Researcher: The target is small ribosomal subunit protein bS16 from Mesomycoplasma hyopneumoniae, and the binder is an antibody Fv.
Target sequence: MVRIRLQRMGSKFNPFYKIVVADARAPRDGRFIEALGYYNPQQKFAKVNLEKTYRWLHIGAQVTQTVRNIFSKKGVFKNFLEQKSSRA
Starting antibody, heavy chain (HC) then light chain (LC): VH: QVQLQESGPGLVKPSETLSLTCTVSGYSISSVNSWNWIRQPFGKGLEWMGYIGYLDDTSFNPSLKNRVTISRDTSKNQFSLKLSSVTAADTAVYYCARDFNNDILGYWGQGTTVTVSS VL: DIQMTQSPSSLSASVGDRVTITCRASQDVNGFLNWYQQKPGKAPKLLIYYASRLQSGVPSRFSGSGSGTDYTFTISSLQPEDIATYFCQQDVNLPFTFGGGTKLEIK

The two are predicted to dock like this:
């Protein structure tokens, strides 16, 4: 199945992450299916392409705990549930 | 419809604190959004000052050197800007703005002019 | 900070002309780039987000393209009501930063 996870992009002293969708069996820093956004832990700031992210959440993509924490603080899940209920 | 309206004094003396309020109507300030302040000196570009999010999390432009405070009052459906130790360089039009999502600034107030002068 | 360099700073064009404005970022903004229109005495209005997505209610003559550090805003056929200053803006990293603007006038 597919998983939404962080992929390290920065250096040891300037950590920076890409938020990606990847096959659950793929290596952590290996190939991914689609980039969804970025996370800067020093600024505690995430930028997330919500249109792409909602498509993967709607299909049932699994979310790692680290990304789940980021998405919760950004309100991704709350907005997703509101969007889902308004589609009726 | 969502409407944002800035209010506050149009004239502030140097060294004092500039204080502005954004009143939000047609939409709850408790919603999952970022609530931003942006300013524009006359004839110049736009400068993002900072935001407050729905968890009261704040972030500010480092160029403002910790002079900025942003807060919200959910009972009045308002959020506010304070800019301390103002100088003439802080003379600008001040806008409040809400993202439509993901910090994309889709809804802006009309702006209010603040002049810093003796 | 990501610096946004916009060109030209001003331009004059006739009704019906194709208008192109460019925006260069000092580092990769990966398509997280917005375009705003500001008419005199008014607040900026969001036209385009994610580099190329048209905001609801924006006429189709407006478009955006680009990737990495280089982005382009186009008006396919200039109309009289398009007199404004146009700004690009990145929202990929804090602080959010704007280009210096392009003042568009009708000949």
């Amino acid at each position: 199945m597919v998983r939404i996870r962080l992929q390290r992009m920065g250096s040891k002293f300037n950590p920076f992450y890409k938020i990606v969708v990847a096959d659950a069996r793929a290596p952590r820093d290996g190939r991914f299916i689609e980039a969804l956004g970025y996370y800067n832990p020093q600024q505690k700031f995430a930028k997330v392409n919500l249109e792409k992210t909602y498509r993967w959440l709607h299909i049932g993509a699994q979310v790692t705990q680290t990304v789940r924490n980021i998405f919760s603080k950004k309100g991704v899940f709350k907005n997703f549930l509101e969007q889902k209920s308004s589609r009726a | 419809q969502v409407q944002l309206q800035e209010s506050g004094p149009g004239l502030v003396k140097p060294s004092e604190t500039l204080s502005l309020t954004c009143t939000v109507s047609g939409y709850s300030i408790s919603s999952v959004n970022s609530w931003n302040w942006i300013r524009q000196p006359f004839g110049k570009g736009l400068e993002w000052m900072g935001y407050i999010g729905y968890l009261d999390d704040t972030s500010f432009n480092p160029s403002l050197k910790n002079r900025v405070t942003i807060s919200r009052d959910t009972s009045k459906n308002q959020f506010s800007l304070k800019l301390s130790s103002v100088t003439a360089a802080d003379t600008a039009v001040y806008y409040c703005a809400r993202d439509f999502n993901n910090d994309i600034l889709g809804y802006w107030g009309q702006g209010t002019t603040v002049t810093v002068s003796s | 900070d990501i610096q946004m360099t916009q060109s030209p700073s001003s331009l004059s064009a006739s009704v019906g002309d194709r208008v192109t404005i460019t925006c260069r970022a000092s580092q990769d903004v990966n398509g997280f780039l917005n375009w705003y229109q500001q008419k005199p005495g008014k607040a900026p209005k969001l036209l385009i987000y994610y580099a190329s997505r048209l905001q609801s209610g924006v006429p189709s003559r407006f478009s955006g393209s680009g990737s990495g550090t280089d982005y382009t805003f186009t008006i396919s056929s200039l109309q009289p009501e398009d007199i404004a200053t146009y700004f690009c803006q990145q929202d990929v990293n804090l602080p959010f930063t704007f280009g210096g603007g392009t003042k568009l006038e009708i000949k």
Residues are numbered sequentially along each chain. The structures are modelled, and every verdict on binding comes from a computed score of the modelled interface, not from a measurement. The first round makes two replacements in the starting design, LC Y50N and LC L94Y. What do the old residues do?

Modeller: LC Y50, in CDR-L2, packs against the target's N49. LC L94, in CDR-L3, packs on the target's F45, and its backbone hydrogen-bonds to Q43. The pair comes out behind in the prediction, so the starting design remains the current lead. Y94 keeps both of the old contacts, while N50 has no steady contact with the target. The lost aromatic bulk at LC 50 probably contributes, though the round doesn't separate the two replacements.

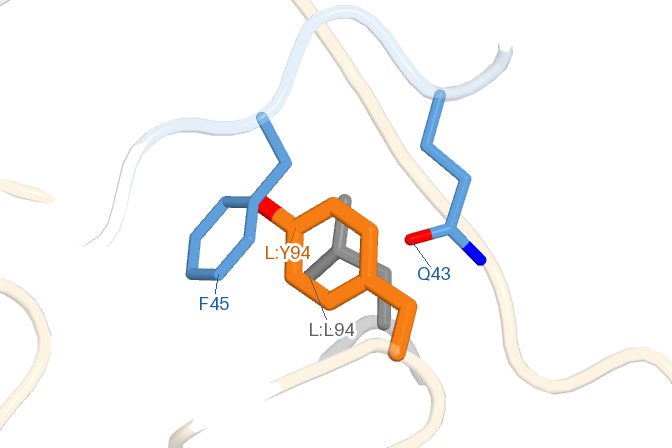
LC L94Y beside the target's Q43 and F45, with the old side chain in gray, the new one in orange and the target's residues in blue. Here and below, any dashes link polar atoms that lie close in one sampled model; only those that persist from model to model count as bonds in the text.

Researcher: Next is a single replacement in CDR-H3, HC N101E. What is N101 touching?

Modeller: It packs on the target's L50. By the score, E101 is far inferior, and the lead stands. The model offers no reliable placement for the variant, so there are no new contacts to read. One plausible reason is that a charged side chain suits a spot beside a greasy leucine less well than a neutral one.

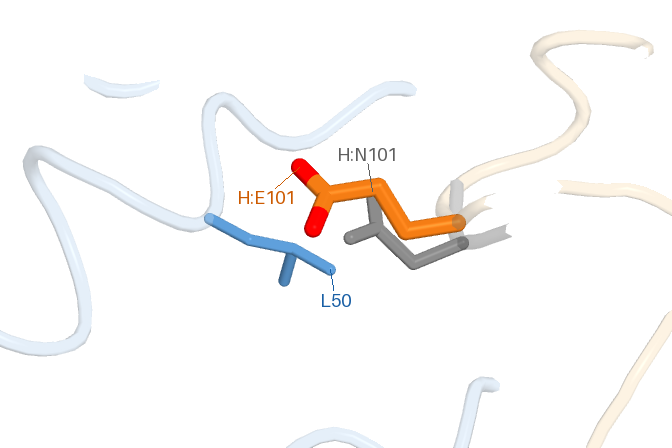
HC N101E laid onto the earlier design's pose, near the target's L50.

Researcher: The following round turns to CDR-L2, with LC R53L. What does the arginine contribute?

Modeller: R53 forms a salt bridge with the target's E51. Replacing it leaves the predicted affinity about level, and the lead is kept. L53 has only marginal contact with E51, since leucine has no charge to offer. The salt bridge therefore seems to add little to this prediction.

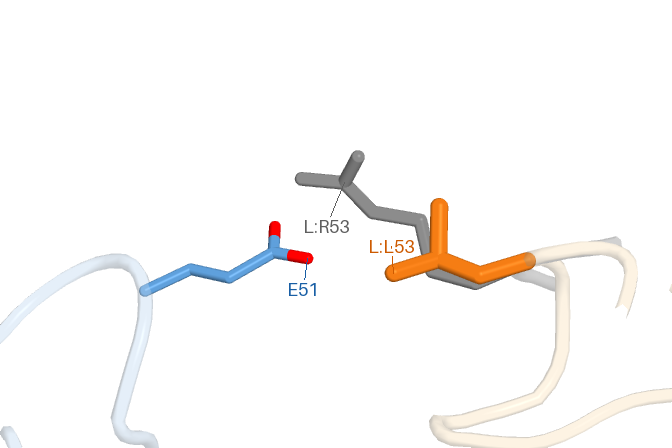
LC R53L and the target's E51.

Researcher: Now HC N101E returns, this time together with LC N30F. What does N30 do in the lead?

Modeller: LC N30, in CDR-L1, hydrogen-bonds to the target's Y38 and packs against it, while HC N101 still packs on L50. The pair is expected to reduce affinity sharply, and the lead doesn't change. Again the variant has no trustworthy pose. HC N101E did as badly alone, so it may account for the result, which leaves N30F unjudged.

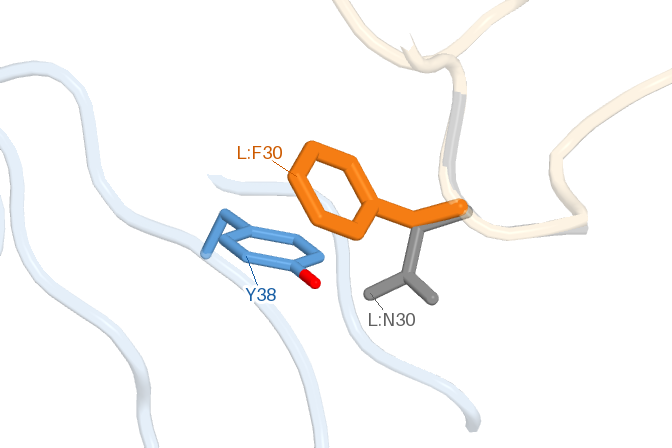
LC N30F laid onto the earlier design's pose, near the target's Y38.

Researcher: The next replacement reverses a charge in CDR-H3: HC D103K. What is D103's role?

Modeller: D103 makes a salt bridge with the target's K74. K103 comes out far behind in the prediction, so the lead holds. No dependable pose emerges, but the likely reason is simple: a lysine here would meet K74 with like charge, and the two would repel.

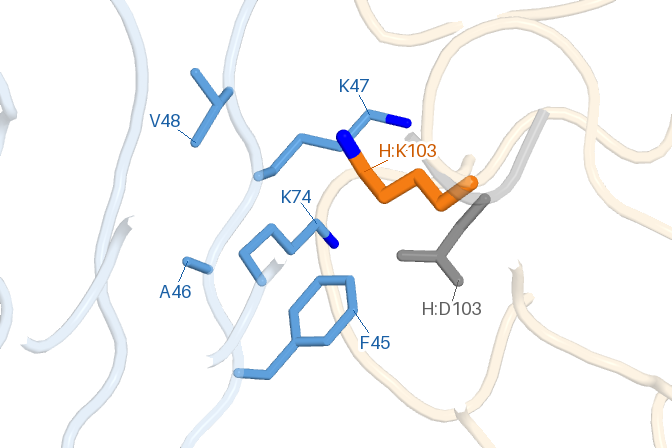
HC D103K laid onto the earlier design's pose, with the target's F45, A46, K47, V48 and K74.

Researcher: The same position then takes a small neutral residue, HC D103A. How does that compare?

Modeller: The salt bridge to the target's K74 is again what's at stake. This time the score barely separates variant and lead, and the lead is retained. A103 packs on the target's F45 instead, and LC F32 gains a contact with G37. Those new contacts may offset the lost charge pairing.

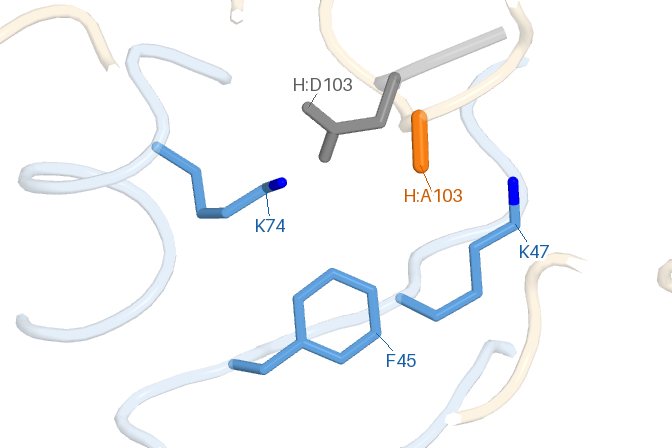
HC D103A with the target's F45, K47 and K74.

Researcher: In CDR-L3, the next round makes LC D91P. What does the aspartate hold?

Modeller: D91 packs on the target's K47 and forms a salt bridge with it. P91 is inferior by the score, and the lead survives. The proline still packs on K47 but can't pair with its charge, which is the likely reason for the drop. Elsewhere, HC D103 gains packing on F45 and HC N101 loses its contact with L50.

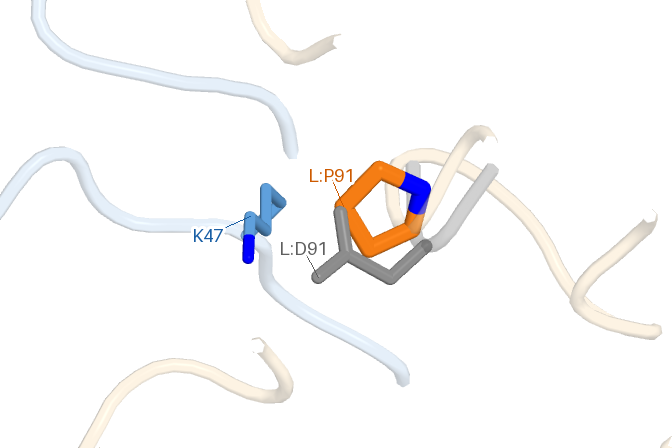
LC D91P and the target's K47.

Researcher: Two replacements come next, HC D103L and LC L94M. What are the old contacts?

Modeller: HC D103 has its salt bridge with the target's K74. LC L94 packs on F45, with its backbone hydrogen-bonded to Q43. Together the replacements are expected to reduce affinity, so the lead stays put. L103 now packs on F45, and M94 keeps both old contacts while adding packing on Q43. The contacts don't explain the drop, particularly as alanine at HC 103 also gives up the salt bridge at no clear cost.

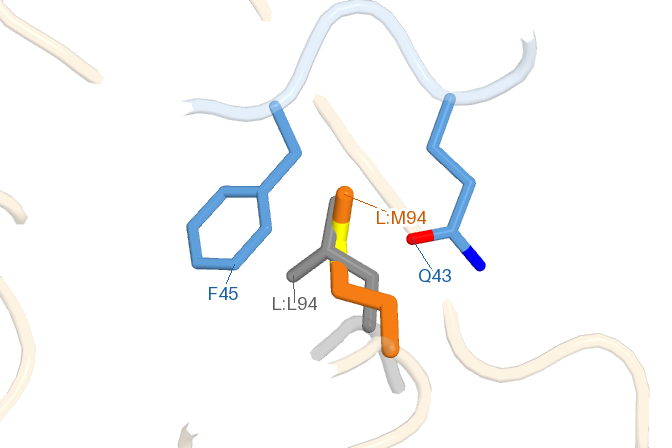
LC L94M with the target's Q43 and F45.

Researcher: LC 53 comes up again, now as LC R53H. Does the contact with E51 matter this time?

Modeller: The lead's R53 still has its salt bridge with the target's E51. With histidine, the prediction is essentially unchanged, and the lead is kept. H53 hydrogen-bonds to E51 in place of the salt bridge. Together with the leucine result, this suggests the position tolerates quite different side chains.

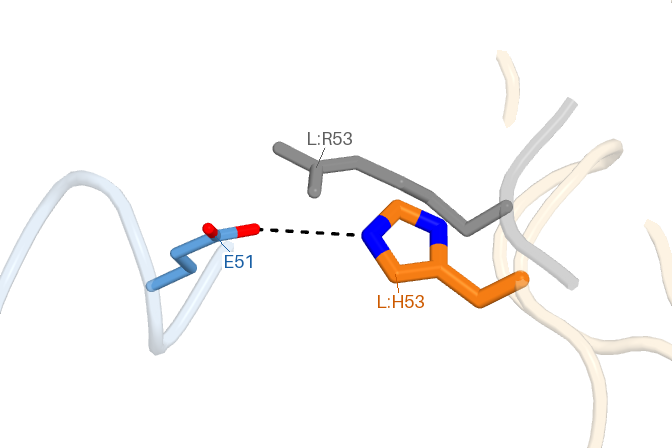
LC R53H and the target's E51.

Researcher: The next pair is HC N102I with LC N30Q. What do those asparagines touch?

Modeller: HC N102 is busy. Its backbone hydrogen-bonds to the target's K47, its side chain hydrogen-bonds to the backbone of V48, and it packs on K47, V48 and L50. LC N30 hydrogen-bonds to Y38 and packs on it. The pair comes out far behind in the prediction, leaving the lead in place. There is no reliable pose to examine. Isoleucine's side chain can't hydrogen-bond as asparagine's does, which may matter at HC 102, but the two replacements aren't separated.

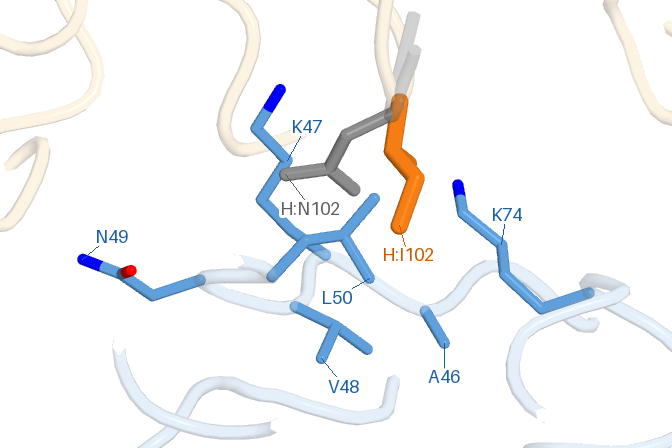
HC N102I laid onto the earlier design's pose, with the target's A46, K47, V48, N49, L50 and K74.

Researcher: Now LC N30F is made by itself. How does phenylalanine compare with the asparagine and its hydrogen bond to the target's Y38?

Modeller: N30 also packs on Y38, so both contacts are at stake. F30 is superior by the score and becomes the current lead. It packs on the target's M9, F16 and Y38. A larger, greasy aromatic side chain probably suits these neighbors better than a small polar one. HC D103 also gains packing on F45, and LC V92 on K47.

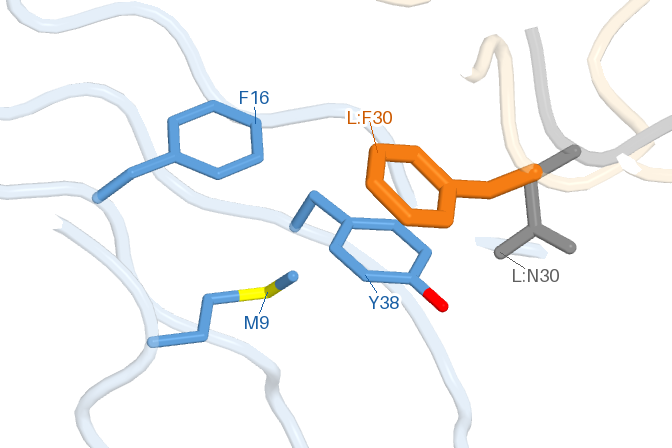
LC N30F with the target's M9, F16 and Y38.

Researcher: Starting from that lead, the next round combines HC Y51F with HC D103I. What are the old residues doing?

Modeller: HC Y51, in CDR-H2, only grazes the target's F45. HC D103 packs on F45 and keeps its salt bridge with K74. The pair is expected to reduce affinity severely, so the F30 design remains the lead. F51 packs on F45, but I103 has no steady contact, and the antibody shifts on the target. HC N102 picks up contacts with N49, and LC F30 reaches G10. In exchange, HC V32 loses K78, HC Y54 its hydrogen bond to the backbone of S72, and HC N101 its packing on L50. Isoleucine can't replace the lost charge pairing, a possible factor, though the round doesn't isolate it.

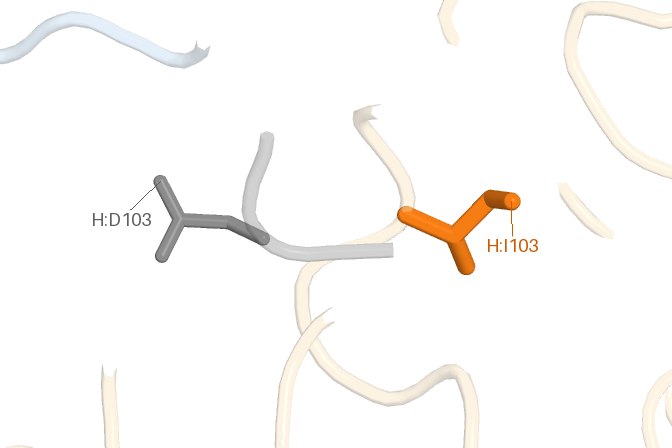
HC D103I, with the old binder laid onto the new pose; no target residue is close enough to be drawn.

Researcher: Another pair follows, HC I104D and LC F32Y. What does the lead have there?

Modeller: HC I104, in CDR-H3, has slight contact with the target's K47. LC F32 packs broadly, on G37, Y38, K47, V48 and N49. By the score the pair is far inferior, and the lead is unchanged. D104 makes no steady contact, Y32 packs only on F16 and Y38, and the whole pose differs. With both residues changed and the antibody moved, the contacts don't say which replacement is to blame.

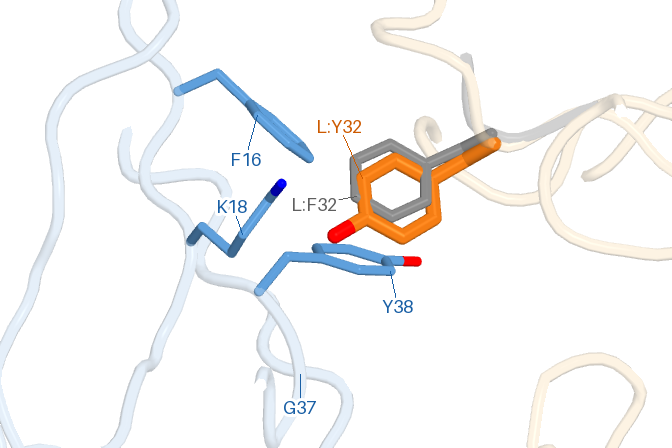
LC F32Y, with the old binder laid onto the new pose, near the target's F16, K18, G37 and Y38.

Researcher: The next round pairs HC N102D with LC Y50F. What do those residues contribute in the lead?

Modeller: HC N102 has the same contacts as before with the target's K47, V48 and L50. LC Y50 packs on N49 and E51 and hydrogen-bonds to the backbone of L50. The pair comes out ahead in the prediction and becomes the current lead. D102 keeps its backbone hydrogen bond to K47 and its packing on L50, and adds a salt bridge with R87. F50 still packs on N49. HC L55 gains K73, while LC F32 loses N49 and LC Y49 loses a hydrogen bond to E51. The new charge pairing with R87 is a likely help, but the two replacements are never tested apart.

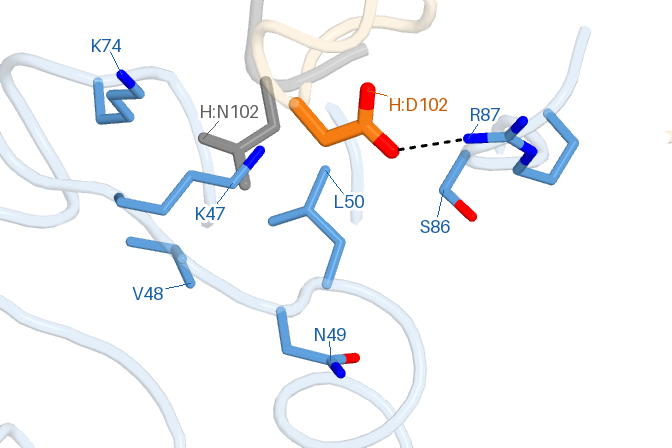
HC N102D with the target's K47, V48, N49, L50, K74, S86 and R87.

Researcher: From this lead, HC D103L is made with LC R53Y. What is at stake?

Modeller: HC D103 packs on the target's F45 and has its salt bridge with K74, and LC R53 has its own with E51. The pair is expected to reduce affinity greatly, and the lead holds. L103 keeps F45 but not the salt bridge, and Y53 has only faint contact with N49, E51 and K52. HC D102 now pairs with K74 and hydrogen-bonds to the backbone of V48, and HC N101 does so to that of L50, while HC Y54 loses S72. Losing the acid at HC 103 may contribute, but the cause isn't isolated.

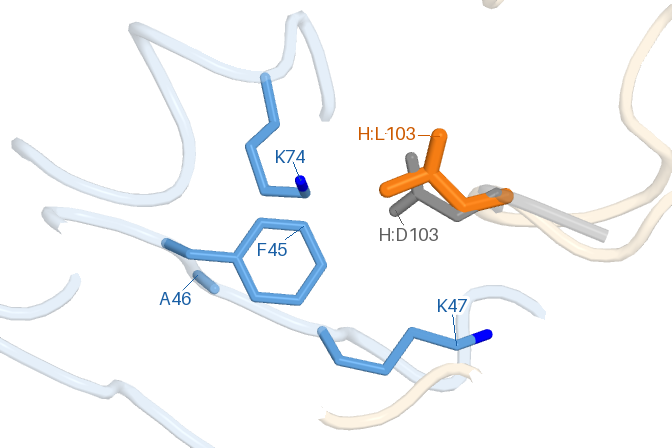
HC D103L with the target's F45, A46, K47 and K74.

Researcher: So which design finishes on top?

Modeller: The one carrying LC N30F, HC N102D and LC Y50F, which comes out far ahead of the starting design in the prediction.
Final antibody, HC then LC: VH: QVQLQESGPGLVKPSETLSLTCTVSGYSISSVNSWNWIRQPFGKGLEWMGYIGYLDDTSFNPSLKNRVTISRDTSKNQFSLKLSSVTAADTAVYYCARDFNDDILGYWGQGTTVTVSS VL: DIQMTQSPSSLSASVGDRVTITCRASQDVFGFLNWYQQKPGKAPKLLIYFASRLQSGVPSRFSGSGSGTDYTFTISSLQPEDIATYFCQQDVNLPFTFGGGTKLEIK

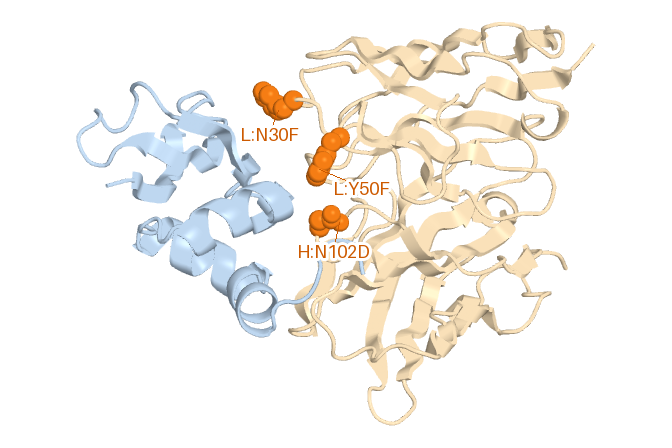
The whole final complex, with the target in pale blue, the binder in pale orange and the side chains that differ from the start as orange spheres.

Researcher: What does this target want from a binder?

Modeller: The predictions favor matching two features of its surface. The first is greasy and aromatic: M9, F16 and Y38 favor phenylalanine at LC 30, the clearest single gain. F45 is packed by LC L94 and LC F96; tyrosine and methionine at LC 94 keep that contact, yet both appear in pairs that lose ground. An aromatic at LC 50 also looks sensible, since phenylalanine sits in a winning pair and asparagine in a losing one.

The second feature is positive charge. K47 favors aspartate at LC 91, where proline does worse. R87 appears to favor aspartate at HC 102, though that gain is shared with LC Y50F. Near K74, HC 103 is best kept acidic or perhaps small: alanine holds level in the starting design, lysine fails badly, and leucine and isoleucine appear only in losing pairs.

Avoid glutamate at HC 101, beside L50. LC 53 is more forgiving, as leucine and histidine both hold level there, though tyrosine is tried only in a losing pair. Whether any of these antibodies really binds remains unknown.